# Designing a minibinder for a cupin domain-containing protein

Target sequence: MPEITAIDDLTETPHAEVFTQREPRAVRLELDAGDEVPPHTHPGANVVLHLLDGRLDLSLDGETYELAPGDVARFSGEREISPQAVEASTALVVFAPAE

Starting minibinder: GKEIVKLLRKILKKYPDAKIFFSNGRGQLILSTKEGKLQLDDDKGEEKGPTFRATIKDEEVIETFKKLYEVLKKENITFKEFKKLLKEAKQ

The predicted pose of the binder on its target:
Amino acid sequence: MPEITAIDDLTETPHAEVFTQREPRAVRLELDAGDEVPPHTHPGANVVLHLLDGRLDLSLDGETYELAPGDVARFSGEREISPQAVEASTALVVFAPAE
Amino acid sequence: GKEIVKLLRKILKKYPDAKIFFSNGRGQLILSTKEGKLQLDDDKGEEKGPTFRATIKDEEVIETFKKLYEVLKKENITFKEFKKLLKEAKQ
């Protein structure tokens, strides 16, 4: 049986594990307006971030990219990431092993 | 709570403008400063223990940071509770 999760049923914030299985690891990111995650890395992973709702400024190595609902970003986990919620935002983040 | 505030104050004494972030749901603690960063992340699962990353070389701050992570996890501190404790530590 596949693991099927309704994203809206998750309760942990700002992060909730989407699956019990860690491969692939998926996390729901939920930030209130004005909240941010400070610069950090995920070495050894490639990251896919899908903005489901809100407005997110995604900083990668100090360069900021504005995301709107429906946007999907893919980047190396070696880069310093810092998401900042311009509006209350919900995103799905998926981690894939690099190599 | 009083131990967490003491640990936060110890870090902030050294890095008064640090950004400090904790997310219990992911097991993530981040200290970000202009001098560098410390990061713990439960990315490999609890059995393996958290992954530690540092570009700050101050061993006392590193030990304080690791202790802070242990206490935050042990007390099951939420993000809202952490923000309150951090605000108290800055007073």

All structures and changes in binding described here are computer predictions rather than laboratory measurements.

## The binder's β-sheet

The first design, F21Y, is predicted to bind worse than the starting binder. F21, on strand 1, lies against target P14, H15, V37 and P38. Tyrosine keeps these contacts and adds a hydrogen bond to H15, so the contacts alone do not explain the result. Perhaps the hydroxyl costs more to remove from water than the bond repays.

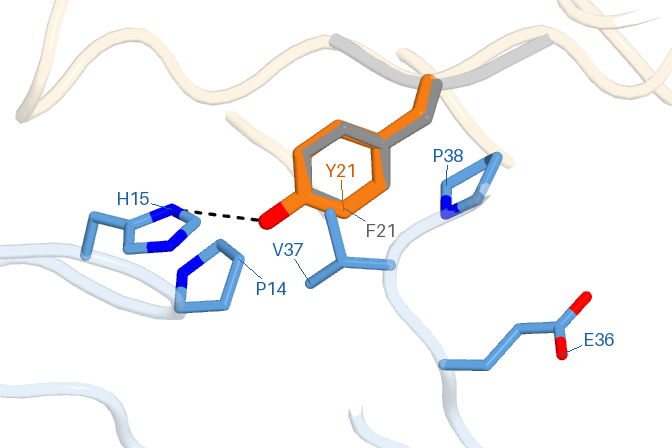
F21Y beside target P14, H15, E36, V37 and P38, with the old side chain in gray, the new one in orange and target residues in blue. Throughout, dashed lines are the polar contacts of just the one model drawn; the discussion ignores those that don't recur across predictions.

On strand 3, D41N is expected to hurt binding. Aspartate forms a salt bridge with target R25, whereas the similarly sized but neutral asparagine only grazes target H42. The negative charge appears to matter, and new contacts from binder R26 and D42 do not make up for it.

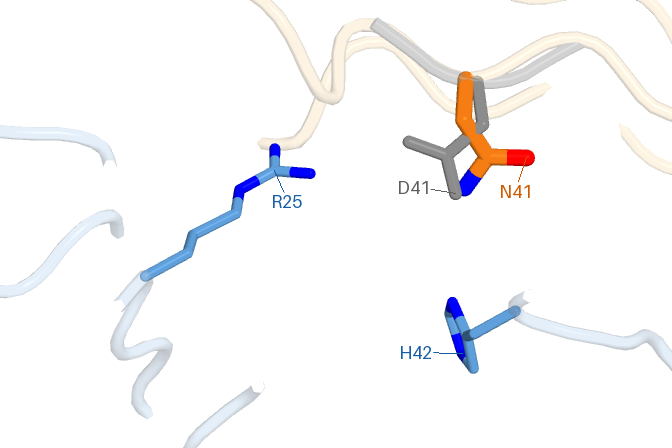
D41N with target R25 and H42.

The strand 2 substitution I30Q is predicted to bind worse. Isoleucine rests against target P38 and H40, but glutamine keeps only H40. Binder K19 also loses its contact with P38 and its salt bridge to target E36. A polar amide is probably a poor partner for the proline's nonpolar ring.

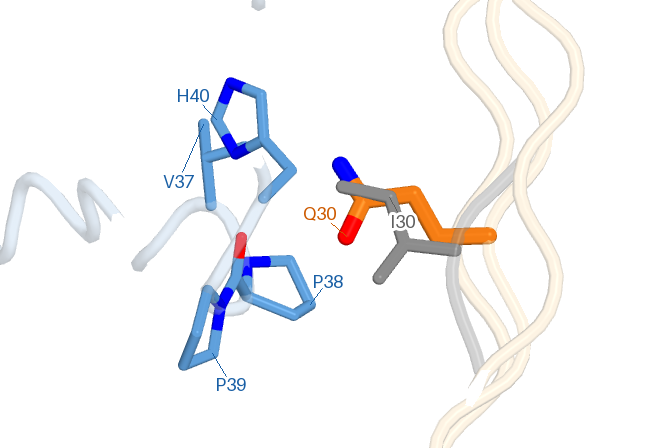
I30Q with target V37, P38, P39 and H40.

S23P, on strand 1, is expected to hurt greatly. Serine touches target P14 and H15 and hydrogen-bonds to H15, while the proline design cannot be placed reliably on the target. Proline lacks both the hydroxyl and a backbone NH, so it may remove that bond and distort the strand as well.

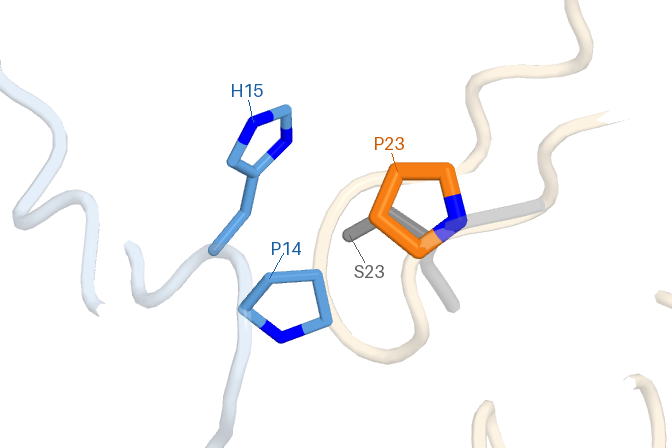
S23P with target P14 and H15.

## Charged side chains of the interface

In helix 3, K83R is expected to help, and this design becomes the parent, the basis for further substitutions. Lysine forms a salt bridge with target D35, yet arginine makes only slight contact with it in this model. The contacts therefore leave the improvement unexplained.

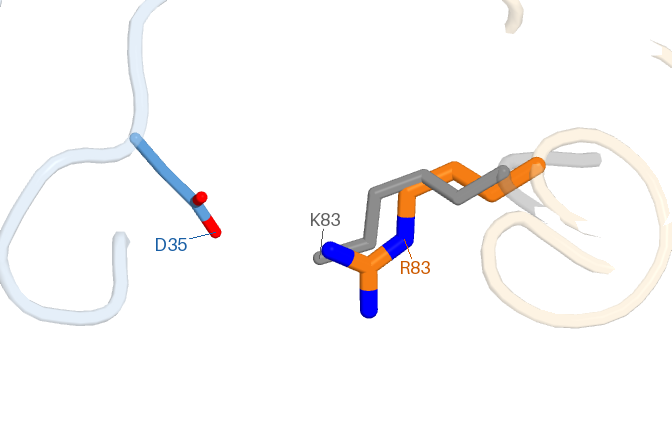
K83R with target D35.

The double substitution R26A/K37R is predicted to bind better and is carried forward. In the loop at binder position 26, alanine preserves the contact with target H15 and the backbone hydrogen bond to target R25, while removing a positive charge close to that arginine. On strand 3, R37 keeps lysine's salt bridge with target E80 and also reaches target H40. Less repulsion and broader contact are both plausible causes, but neither substitution is tested alone.

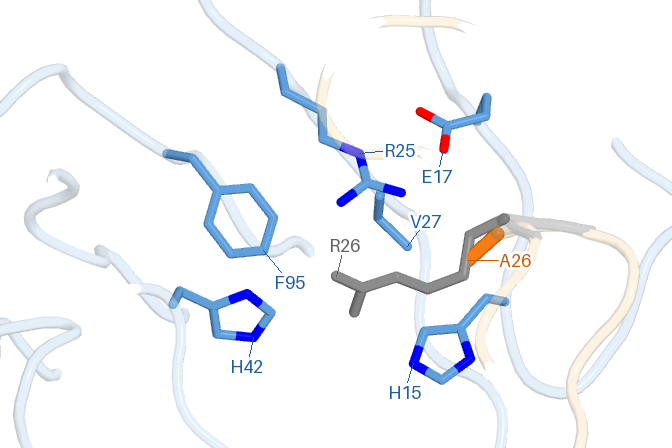
R26A with target H15, E17, R25, V27, H42 and F95.

## Strand 3 and its neighbours

Q39R is predicted to bind much worse than the parent. Like glutamine, arginine at this strand 3 position lies against target H40 and hydrogen-bonds to the backbone of target T41. Elsewhere, binder R37 shifts from H40 to target P39, and binder S23 loses a bond to the target H15 backbone. These modest changes hardly explain so large an effect, although the added length or charge may be unwelcome.

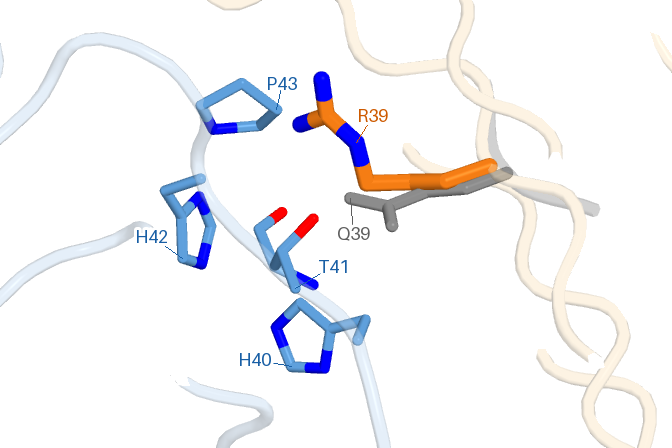
Q39R with target H40, T41, H42 and P43.

I30W/Q39K is also expected to hurt greatly. In the parent, both binder residues touch target H40, with I30 also covering target P38 and Q39 bonding to the target T41 backbone. The new design yields no trustworthy arrangement of the complex. Tryptophan's bulk, lysine's charge or both could be responsible.

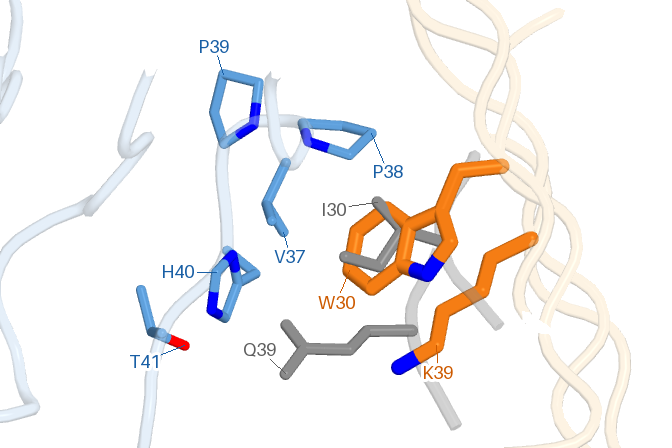
I30W/Q39K with target V37, P38, P39, H40 and T41.

With D41Y, predicted binding is far worse. Tyrosine trades the salt bridge to target R25 for glancing contacts with target R25, T41, H42 and P43, and binder Q39 loses contact with target H40. Binder D43 gains a backbone hydrogen bond to target R22, evidently too little to compensate. As with asparagine, the missing charge is a likely cause, perhaps compounded here by bulk.

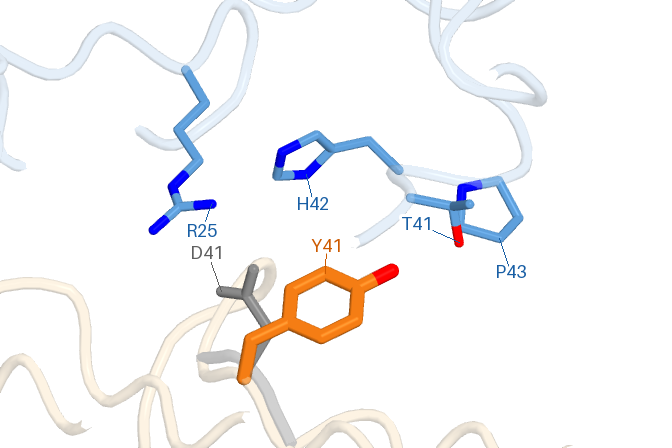
D41Y with target R25, T41, H42 and P43.

S32K, on strand 2, leaves predicted binding about the same, so the parent stays. Serine merely brushes target P38 and P39, while lysine rests against P39 and forms a salt bridge with target E80. Binder S23 loses its bond to the target H15 backbone. This may offset the gain, or E80 may have little more to offer when it already pairs with binder R37.

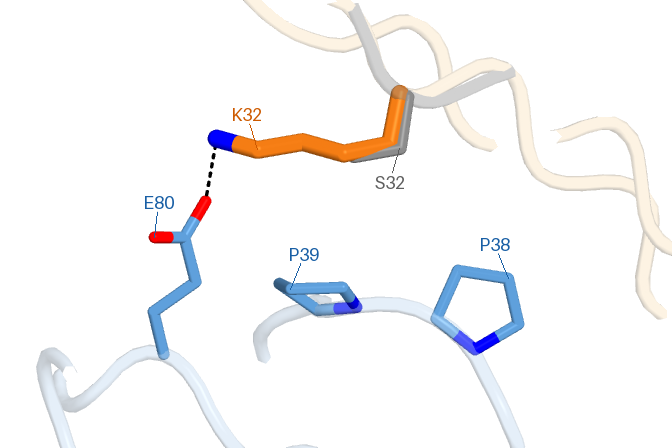
S32K with target P38, P39 and E80.

D41E is expected to help and gives the new parent. Glutamate keeps the salt bridge with target R25 and, being one methylene longer, also lies against that residue. Binder Q39 gains a hydrogen bond to target T41 and binder D43 a backbone bond to target R22, although binder A26 loses its backbone bond to R25. Together, the position 41 variants suggest that negative charge is the main requirement and that extra reach improves the fit.

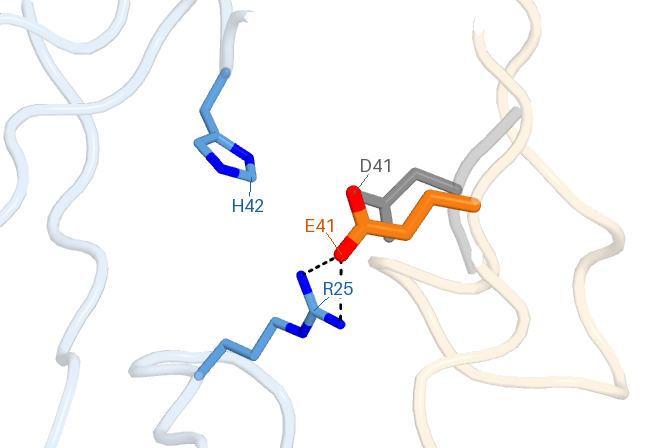
D41E with target R25 and H42.

On strand 4, R53K makes no appreciable difference to predicted binding and is not retained. Both residues lie against target P43, a contact that either long side chain seems able to supply.

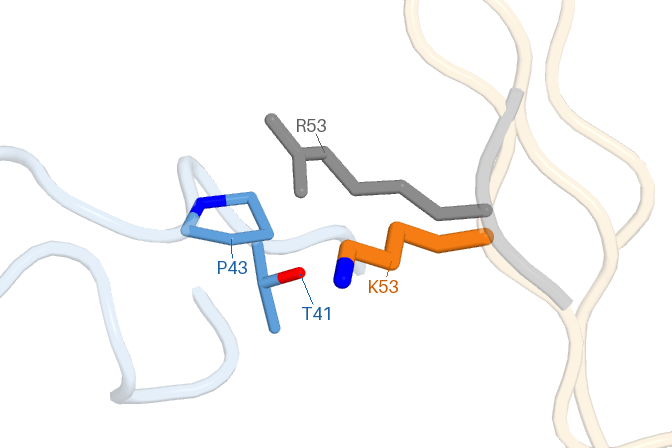
R53K with target T41 and P43.

## The loops and the surface around target H15

A26Y is predicted to bind far worse. Alanine's contact is with target H15, whereas tyrosine spreads across target H15, R25, V27 and H42 and makes a backbone hydrogen bond to R25. However, binder S23 loses its bond to the H15 backbone, and binder D43 its bond to target R22. The large ring may gain its contacts by nudging the rest of the interface out of position.

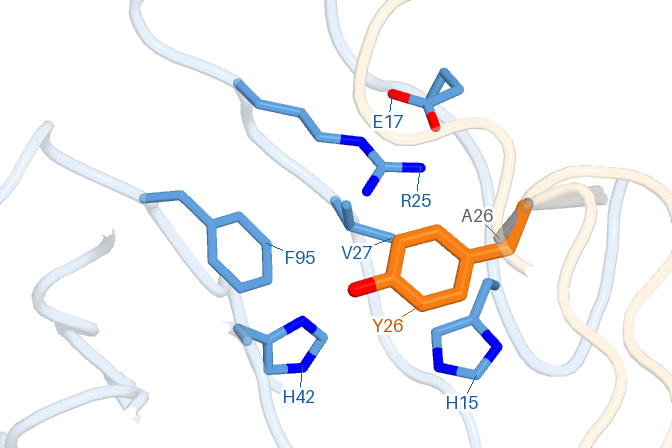
A26Y with target H15, E17, R25, V27, H42 and F95.

D43Q/F79I is expected to hurt severely. In the parent, the loop residue D43 bonds through its backbone to target R22, and F79 in helix 3 covers target P14 and D35. No dependable model of the complex emerges after the substitutions. Losing an aromatic ring beside a proline could matter, as could losing an acid near an arginine, but the effects cannot be separated.

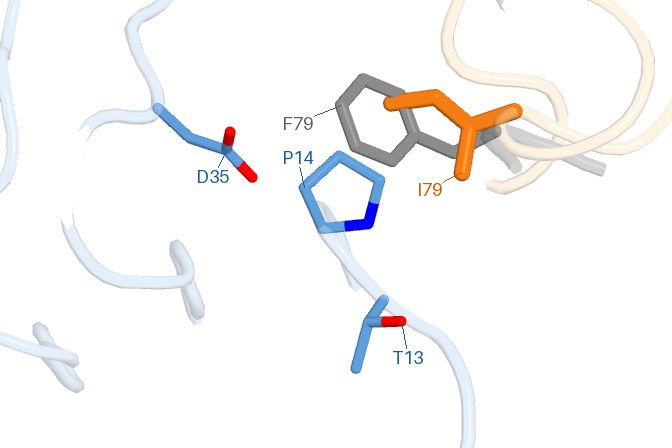
F79I with target T13, P14 and D35.

For Q28M, on strand 2, predicted binding is essentially unchanged, and the parent is kept. Glutamine lightly touches target H15, V37, H40 and H42. Methionine settles more firmly against H15, while binder Q39 loses a hydrogen bond to target T41. The two changes may roughly cancel.

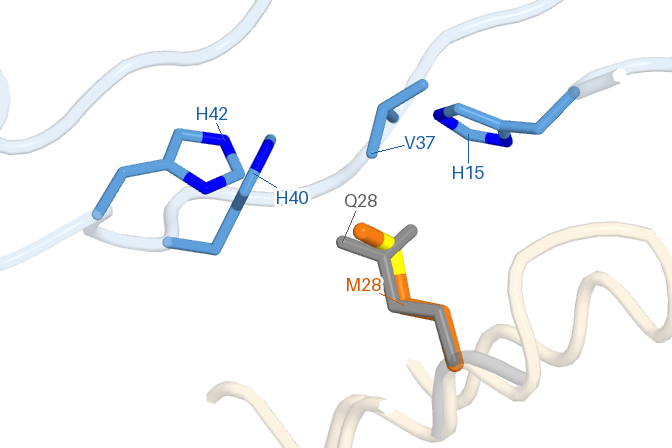
Q28M with target H15, V37, H40 and H42.

The loop substitution K44T is predicted to bind much worse. Lysine only skims target R22, and threonine has no persistent contact with the target. Binder Q39 again loses a bond to target T41, but that also happens in Q28M with no evident penalty. The contacts do not account for the drop, which might instead reflect the β-branched threonine altering the loop's shape.

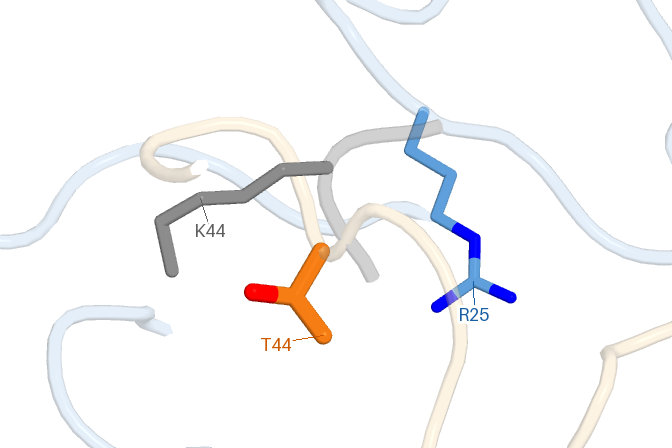
K44T with target R25, showing the old binder superimposed on the new pose.

I30K is likewise expected to hurt greatly. Lysine keeps target H40 but exchanges target P38 for V37. Binder Q39 loses its contact with H40 and a bond to target T41, and binder D43 loses its bond to target R22, outweighing, it seems, a new contact between binder Q28 and target H15. Both glutamine and lysine give up P38, suggesting that position 30 needs a nonpolar side chain.

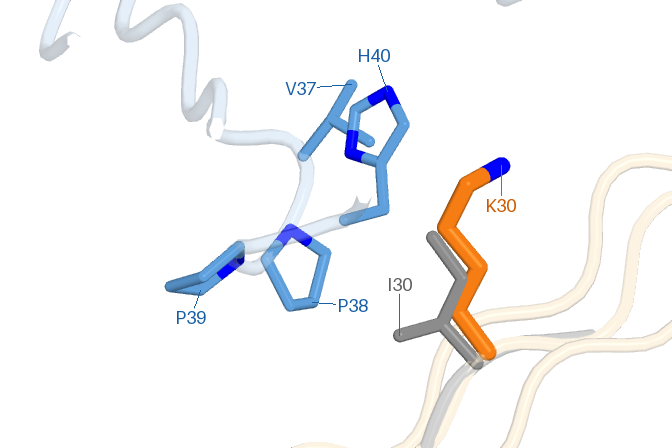
I30K with target V37, P38, P39 and H40.

## The assembled interface

The best design is R26A/K37R/D41E/K83R. It is predicted to bind far better than the starting binder, and its interface is modelled with confidence.

Final sequence: GKEIVKLLRKILKKYPDAKIFFSNGAGQLILSTKEGRLQLEDDKGEEKGPTFRATIKDEEVIETFKKLYEVLKKENITFKEFRKLLKEAKQ

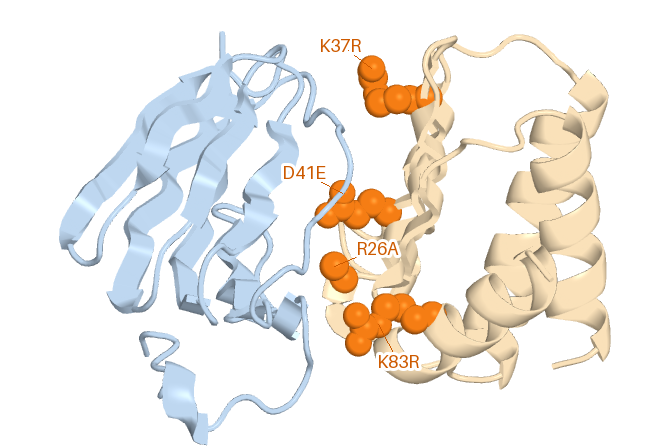
The whole final complex, with the target in pale blue, the binder in pale orange and side chains that differ from the start as orange spheres.

## What this target wants from a binder

The predictions favor nonpolar cover for the target's prolines and their neighbours. Binder F21 lies across target P14, H15, V37 and P38, and binder I30 against P38 and H40, and more polar replacements fare worse at both positions. Binder F79 also covers P14, although it is never varied alone.

Around this patch, the predictions favor neutral side chains of small or moderate size: serine at binder position 23 to bond with target H15, alanine at 26 beside it, and glutamine at 39 to meet target H40 and T41.

Charged target residues are matched by opposite charges. The clearest predicted preference is for an acid at binder position 41, best of all glutamate, facing target R25. In the final model, binder K19, R37 and R83 pair with target E36, E80 and D35, respectively. The backbone of binder D42 and D43 bonds to target R22, and arginine or lysine at binder position 53 serves for target P43.

The models argue against proline at binder position 23, tyrosine at 21 or 26, a polar or charged residue at 30, arginine at 39, a neutral residue at 41 and threonine at 44. Extra contacts alone are not enough: those added at positions 28 and 32 bring no predicted benefit, and those added by tyrosine at 26 come with a large predicted loss.